Side-chain swaps in a minibinder against a bacterial restriction endonuclease

Target, the restriction endonuclease: MKLDQRDNGYFITSKKTFEGKPVDAAFVKLAFDFAYEMVYGEGFHRIKRSGGQLNRTPLEIFQNTFQGKLAEIILYEILKLQNIEVEEPDFSIHGKGVWDETDLKANGKFICVKSAAFFSNLLLLETKDWNSEGMYIPNHDLSKTAVYDYFVLARIKPDIKFILKDVPENKENLWQEIEKAVWFYDIPGCCSVKTIRHIIKNQYVIPKNALLNGKTKMDAENYYIQSCNLHNVARLYSGLMEK

Starting binder, a 77-residue helical minibinder: SVEELLNEVVTSFKRDAKAYKAKVLSELRKGNIDKALRIFEFFIEDQGYTVAQLVKQNPDIAEEFLEAFFEYLGRNL

Predicted complex (target, then binder):
């Protein structure tokens, strides 16, 4: 179901209540250490910038990397508890220009883990990074193409962007703010790549500079799926167990 | 319905408060009073409450937090 459009405003038509479960503090620490080293570590200074020009501050990249890695760890642990063969999350430190996209491989299937703040009711894909077949081609760079079978929305509370506003960007201060919180997650749902192709074909798009819910200005054009249109995560488990 | 939405908000707040109380009590048992205070203050601010609003809208939760802190502060007077 499409968003309700009113002039430049795009409004969600249904919400999923955030059904938060506590996150193990060890996962928070793992995601923090990874994100801090990725963005502020020595590797940042040794590796040339990845393709294209960065439009985000180091803090913004850290926030996105922390949230995405935490969501990846959470889903990995859930899949293990479902007795699904899943490869361990990648904690390797690579070049600068960390992307928001995270992934897992389970029973030979590739899963794109999309993270959002707890108040979000949208799975979002920047249109510049995805083609009509649902392939991930970041910044139209074919050398970095990725193919996914499933997409999962994970929501994290609190919103890391608000808790780190005006915090000094050293390890101790960032960790103190993150450690104060009790972290919660939920998984509103999932879909297959067929759903992604459908929304692209049918132009489920929020333009750049549009006002989401009349308040939030979109910094880039996105394909979208409302959380109410996602399948229950049990469908993911069933799909991963097939053949 | 408005009633269903309000019930969901209240349930979510009570769940969050329970988790933050446990975290506060854990730090208090370790003797980390300053850390426990920062966790409580973070919870209040994250929920968009003042202490007065917490007391008015959720007096049982407010009392539990205040009793925990009062006990530790009283021991050091």
């Amino acid at each position: 179901m499409k968003l309700d459009q009113r002039d430049n405003g795009y409004f969600i038509t249904s919400k999923k209540t955030f059904e938060g479960k506590p996150v193990d503090a060890a996962f928070v620490k793992l995601a923090f250490d990874f994100a801090y080293e990725m963005v502020y570590g020595e590797g940042f200074h040794r590796i040339k910038r990845s393709g294209g020009q960065l439009n985000r501050t180091p803090l913004e990249i850290f926030q996105n990397t922390f949230q995405g890695k935490l969501a990846e760890i959470i889903l990995y642990e859930i899949l293990k508890l479902q007795n699904i063969e899943v490869e361990e999350p990648d904690f390797s430190i690579h070049g600068k220009g960390v992307w928001d996209e995270t992934d897992l491989k389970a029973n030979g299937k590739f899963i794109c883990v999309k993270s959002a703040a707890f108040f979000s009711n949208l799975l979002l894909l920047e249109t510049k990074d995805w083609n009509s077949e649902g392939m991930y081609i970041p910044n139209h760079d074919l050398s970095k193409t990725a193919v996914y079978d499933y997409f999962v929305l994970a929501r994290i509370k609190p919103d890391i962007k608000f808790i780190l506003k005006d915090v000094p960007e050293n390890k101790e201060n960032l960790w103190q703010e993150i450690e104060k919180a009790v972290w919660f997650y939920d998984i509103p749902g999932c879909c297959s790549v067929k759903t992604i192709r459908h929304i692209i074909k049918n132009q489920y798009v929020i333009p750049k500079n549009a006002l989401l819910n009349g308040k939030t200005k979109m910094d880039a054009e996105n394909y979208y799926i409302q959380s109410c249109n996602l399948h229950n995560v049990a469908r993911l488990y069933s799909g991963l167990m097939e053949k | 319905s408005v009633e269903e939405l309000l019930n969901e908000v209240v349930t979510s707040f009570k769940r969050d408060a329970k988790a933050y109380k446990a975290k506060v009590l854990s730090e208090l048992r370790k003797g980390n009073i300053d850390k426990a205070l920062r966790i409580f203050e973070f919870f209040i601010e994250d929920q968009g409450y003042t202490v007065a609003q917490l007391v008015k809208q959720n007096p049982d939760i407010a009392e539990e937090f205040l009793e925990a802190f009062f006990e530790y502060l009283g021991r050091n007077l």

The site on the target combined nonpolar residues (Phe118, Phe119, Pro158, Phe162, Ile163, Ala181, Val182 and Phe184) with charged and polar ones such as Arg6, Thr17, Lys157, Asp159, Glu179, Lys180 and Asn213. All structures and effects on binding described here were computed, not measured.

Trial 1. Glu8Asn, in the binder's first helix, left computed binding about level. Neither the starting design nor the variant could be placed reliably on the target, so there were no contacts to compare. The swap was not kept.

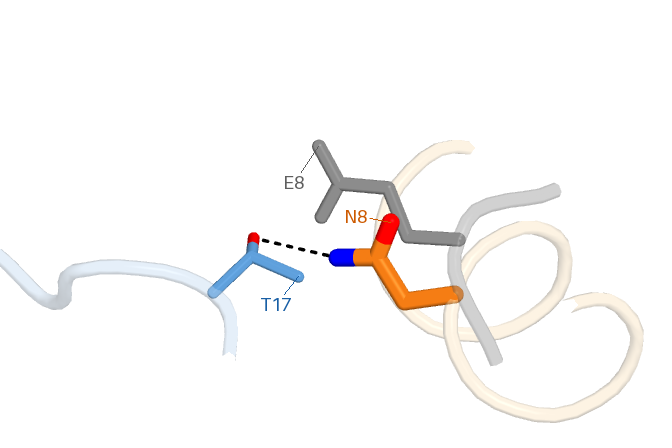
Glu8Asn near target Thr17, with the old side chain in gray, the new one in orange and the target in blue. Here and below, any dashes link polar atoms that lie close in one sampled model; the text follows the consensus of the predictions, so the two can differ.

Trial 2. With Lys23Tyr + Arg38Val, computed binding went down. The pair removed a positive charge from each of the first two helices, but the binding geometry remained uncertain and neither swap could be blamed individually. The starting design stayed in place.

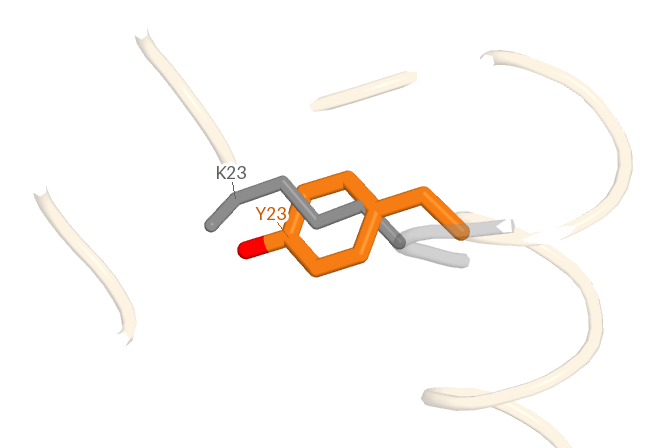
Lys23Tyr, with the old binder laid onto the new pose and no target residue near enough to draw.

Trial 3. Arg38Lys raised computed binding and became the best design so far. The binder now had a credible placement, in which Lys38, on helix 2, just grazed target Lys180. The swap preserved the charge, and so faint a contact did not explain the gain.

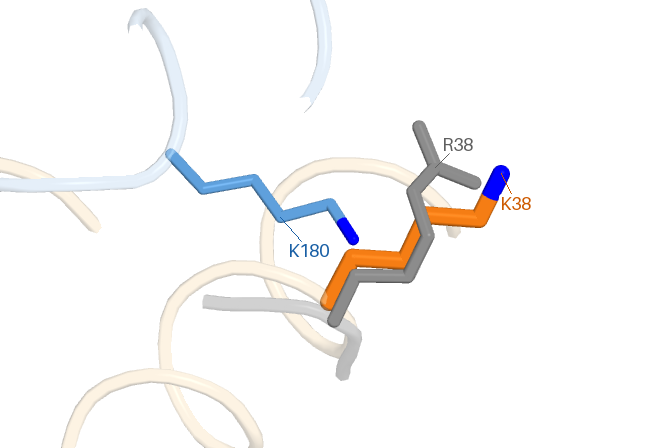
Arg38Lys beside target Lys180.

Trial 4. Tyr20Gln + Phe42Ile sent computed binding far down and was discarded. Binder Tyr20 had rested against target Ala181 and Val182 and hydrogen-bonded to the Val182 backbone, while binder Phe42 had covered target Ile163, Lys180 and Ala181. Without the two rings, the placement became unreliable. The smaller side chains probably covered this patch poorly, though their separate effects were unknown.

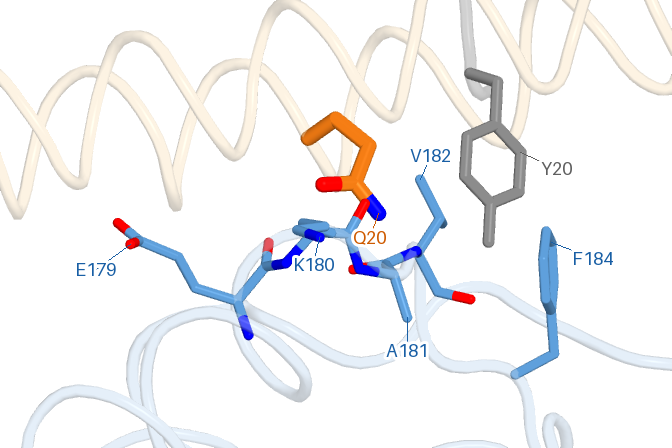
Tyr20Gln laid onto the earlier design's pose, with target Glu179, Lys180, Ala181, Val182 and Phe184.

Trial 5. After Ala19Tyr, computed binding fell steeply. The alanine, on helix 1, had fitted against target Val182 and Phe184, whereas the variant had no dependable placement. A space suited to a methyl group probably could not take a whole ring, and alanine stayed.

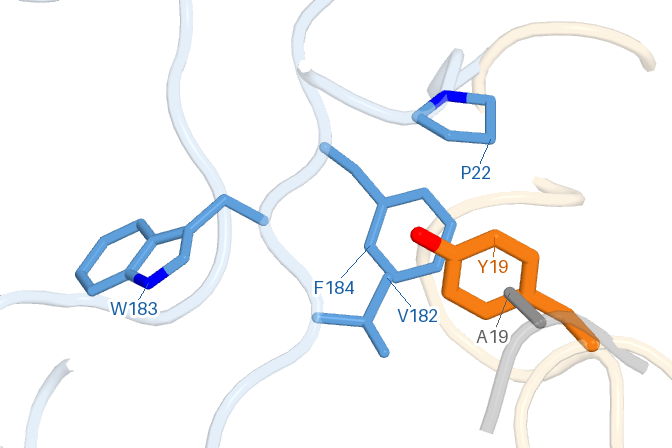
Ala19Tyr laid onto the earlier design's pose, with target Pro22, Val182, Trp183 and Phe184.

Trial 6. Glu8Asn, now on the Lys38 background, made no real difference to computed binding and was left out. Both side chains lay against target Thr17 and hydrogen-bonded to it, suggesting that this contact needed no negative charge. Binder Arg15 lost its contact with target Gly20 at no evident cost.

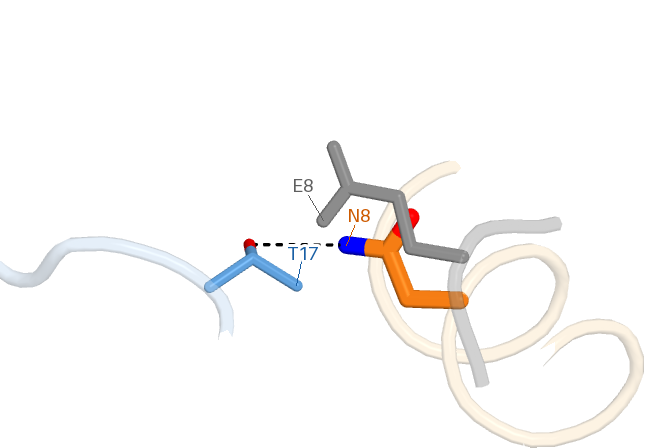
Glu8Asn next to target Thr17.

Trial 7. Asp46Asn drove computed binding up by a large margin and was carried forward. The aspartate, on helix 2, had only brushed target Lys157 and Pro158, while the asparagine settled against target Phe162. Binder Phe42 gained contacts with target Pro158 and Phe162, and binder Ile39 with target Lys180. On helix 1, binder Glu8 lost its hydrogen bond to target Thr17, and binder Asp16 and Ala19 came away from target Phe184. A neutral amide is easier to bury than a carboxylate, which may have let helix 2 sit more snugly on this nonpolar surface.

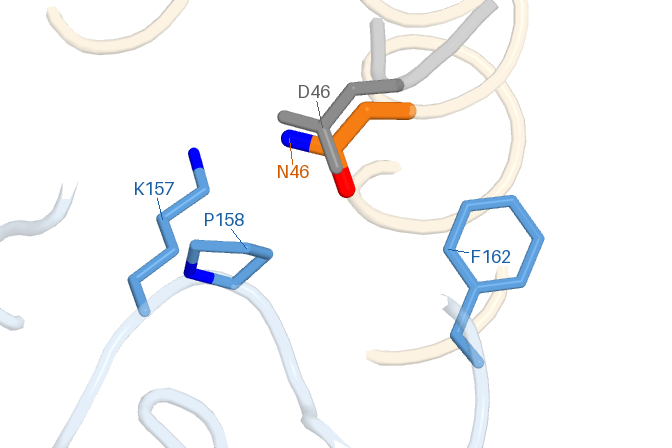
Asp46Asn with target Lys157, Pro158 and Phe162.

Trial 8. Tyr20Arg brought computed binding down sharply, so tyrosine was retained. Arginine still reached target Ala181, but lost both the packing against Val182 and the hydrogen bond to its backbone. Farther away, binder Arg15, Asn46 and Gln57 lost their respective contacts with target Gly20, Phe162 and Asn213. A flexible, charged chain was apparently a poor substitute for a flat ring tipped with a hydroxyl.

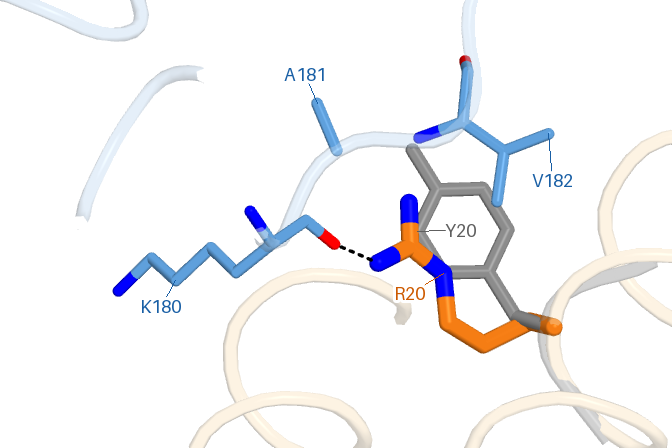
Tyr20Arg with target Lys180, Ala181 and Val182.

Trial 9. Thr50Trp lowered computed binding and was dropped. Tryptophan met the same target residues as threonine, Phe118 and Lys157. However, binder Phe42 traded target Pro158 and Phe162 for Lys180, and binder Asp16 regained target Phe184. The bulky ring may have nudged helix 2 out of its better fit.

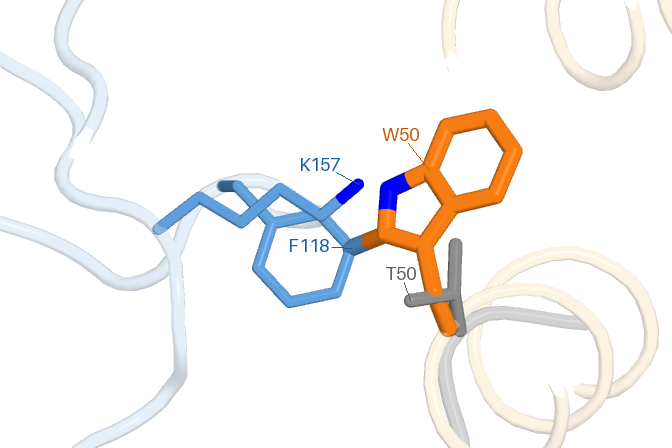
Thr50Trp with target Phe118 and Lys157.

Trial 10. With Leu54Tyr + Phe70Arg, computed binding went up, giving a new best design so far. Leu54, on helix 2, had hardly reached target Phe119, whereas tyrosine lay against target Phe118. Position 70, on helix 3, had no lasting target contact before or after. The new aromatic contact was a plausible source of the gain, but neither swap was tried alone. The gain came even though binder Phe42 and Asn46 both lost touch with target Phe162.

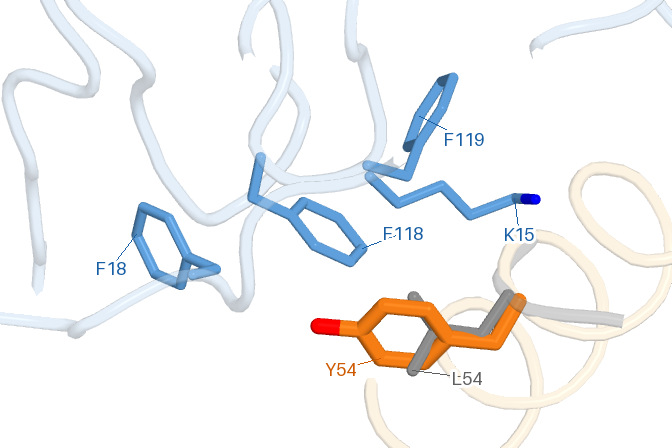
Leu54Tyr with target Lys15, Phe18, Phe118 and Phe119.

Trial 11. Phe69Tyr caused a large drop in computed binding and was rejected. Phe69, on helix 3, had made no consistent contact with the target, yet the added hydroxyl left the binder without a reliable placement. Interface contacts did not explain this. One possibility was that the polar group disturbed the binder's own core.

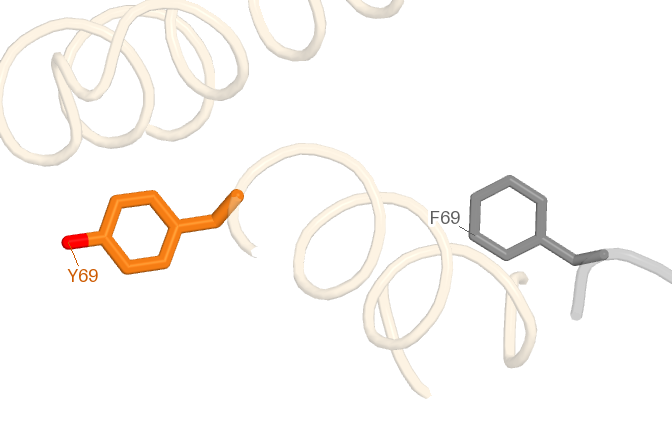
Phe69Tyr laid onto the earlier design's pose, with no target residue near enough to draw.

Trial 12. Arg15Leu took computed binding down, and arginine stayed. On helix 1 it sat close to the like charge of target Lys157, and leucine removed that pairing while still touching target Gly20 and Phe184. However, binder Thr50 lost its hydrogen bond and packing with target Lys157, and binder Pro59 left target Phe11. These losses may have outweighed the new contacts of binder Phe42 and Lys56 with target Phe162 and Lys215, respectively.

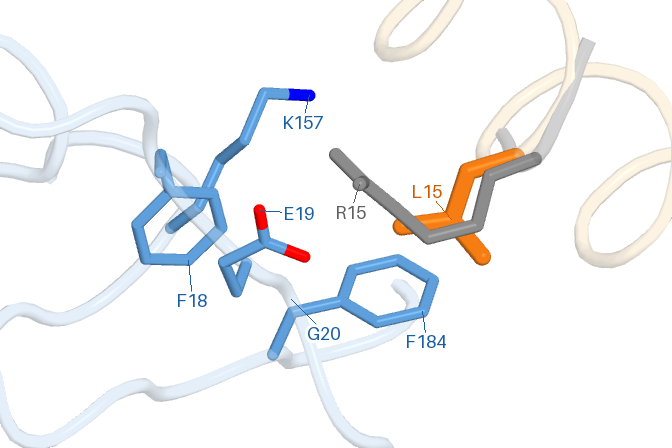
Arg15Leu with target Phe18, Glu19, Gly20, Lys157 and Phe184.

Trial 13. Under Glu41Arg + Lys56Leu, computed binding held about steady, and neither helix 2 swap was kept. Position 41 engaged the target in neither form. Binder Lys56 had skimmed target Asn213, while leucine leaned on target Lys215. Binder Asn46 picked up target Phe162, binder Tyr49 picked up target Phe118, and binder Phe42 exchanged target Pro158 for Lys180, all without net benefit.

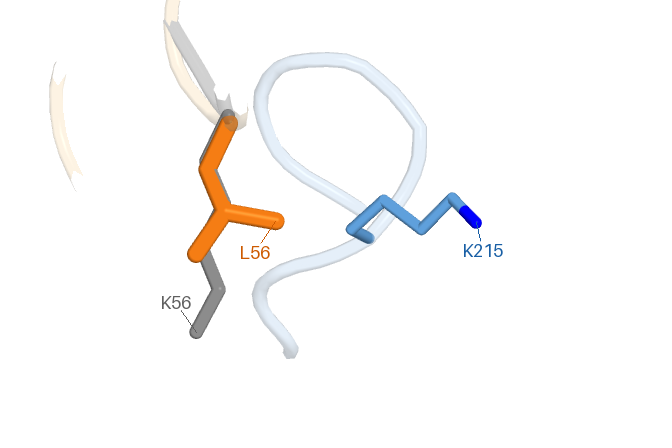
Lys56Leu beside target Lys215.

Trial 14. Lys38Arg, restoring the starting residue, left computed binding essentially unchanged. Either side chain only grazed target Lys180, although binder Phe42 gained target Phe162 and Lys180, and binder Lys56 gained target Lys215. Lysine stayed, but its advantage in trial 3 seemed to depend on the surrounding sequence.

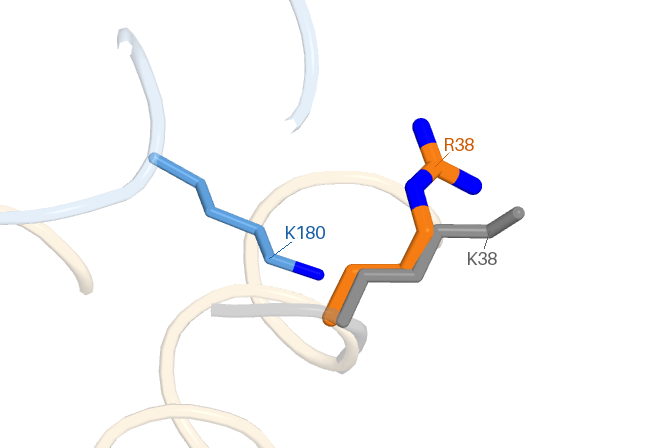
Lys38Arg beside target Lys180.

Trial 15. Gly48Val had no clear effect on computed binding and was not adopted. Neither residue made a persistent target contact from this helix 2 position, which probably explained why the extra bulk was tolerated.

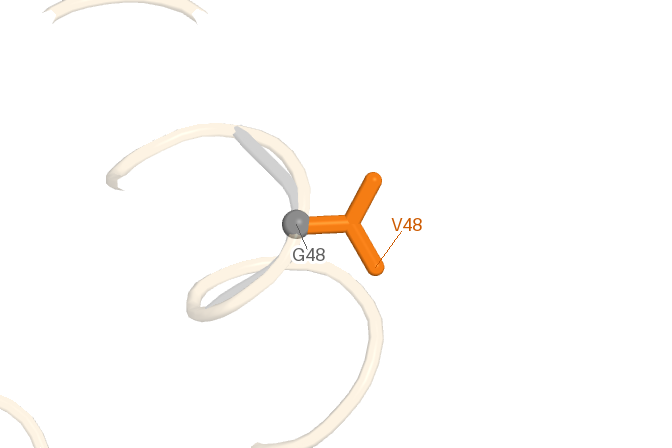
Gly48Val, with no target residue near enough to draw.

The best design overall came from trial 10 and carried Arg38Lys + Asp46Asn + Leu54Tyr + Phe70Arg. Its computed binding was far above that of the start, and its interface was predicted with confidence.

Final binder: SVEELLNEVVTSFKRDAKAYKAKVLSELRKGNIDKALKIFEFFIENQGYTVAQYVKQNPDIAEEFLEAFREYLGRNL

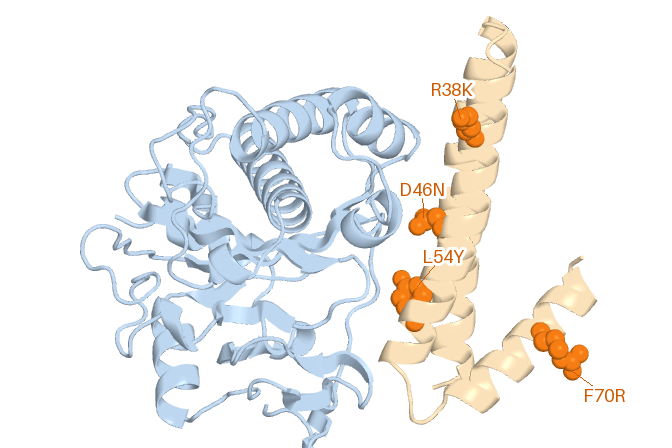
The whole final complex, with the target in pale blue, the binder in pale orange and the side chains that differ from the start as orange spheres.

For this target, the predictions favored an interface carried mainly by the binder's first two helices. Helix 1 did best with a small Ala19 against target Val182 and with Tyr20 supplying both ring packing and a hydrogen bond to that residue's backbone. On helix 2, the favored set was aromatic Phe42 over target Pro158, Ile163 and Ala181, neutral Asn46, compact Thr50 hydrogen-bonded to target Lys157, and Tyr54 against target Phe118. The evidence for positions 42 and 54 came only from paired swaps.

Other modelled contacts were never tested by a swap. Binder Tyr49, Gln53 and Gln57 gathered around target Phe119, and binder Asp16, Lys35 and Asp60 formed salt bridges with target Lys157, Glu179 and Arg6, respectively.

The predictions disfavored large rings at binder positions 19 and 50, arginine at 20, aspartate at 46, leucine in place of Arg15, and tyrosine in place of Phe69, even though that last position lay outside the interface.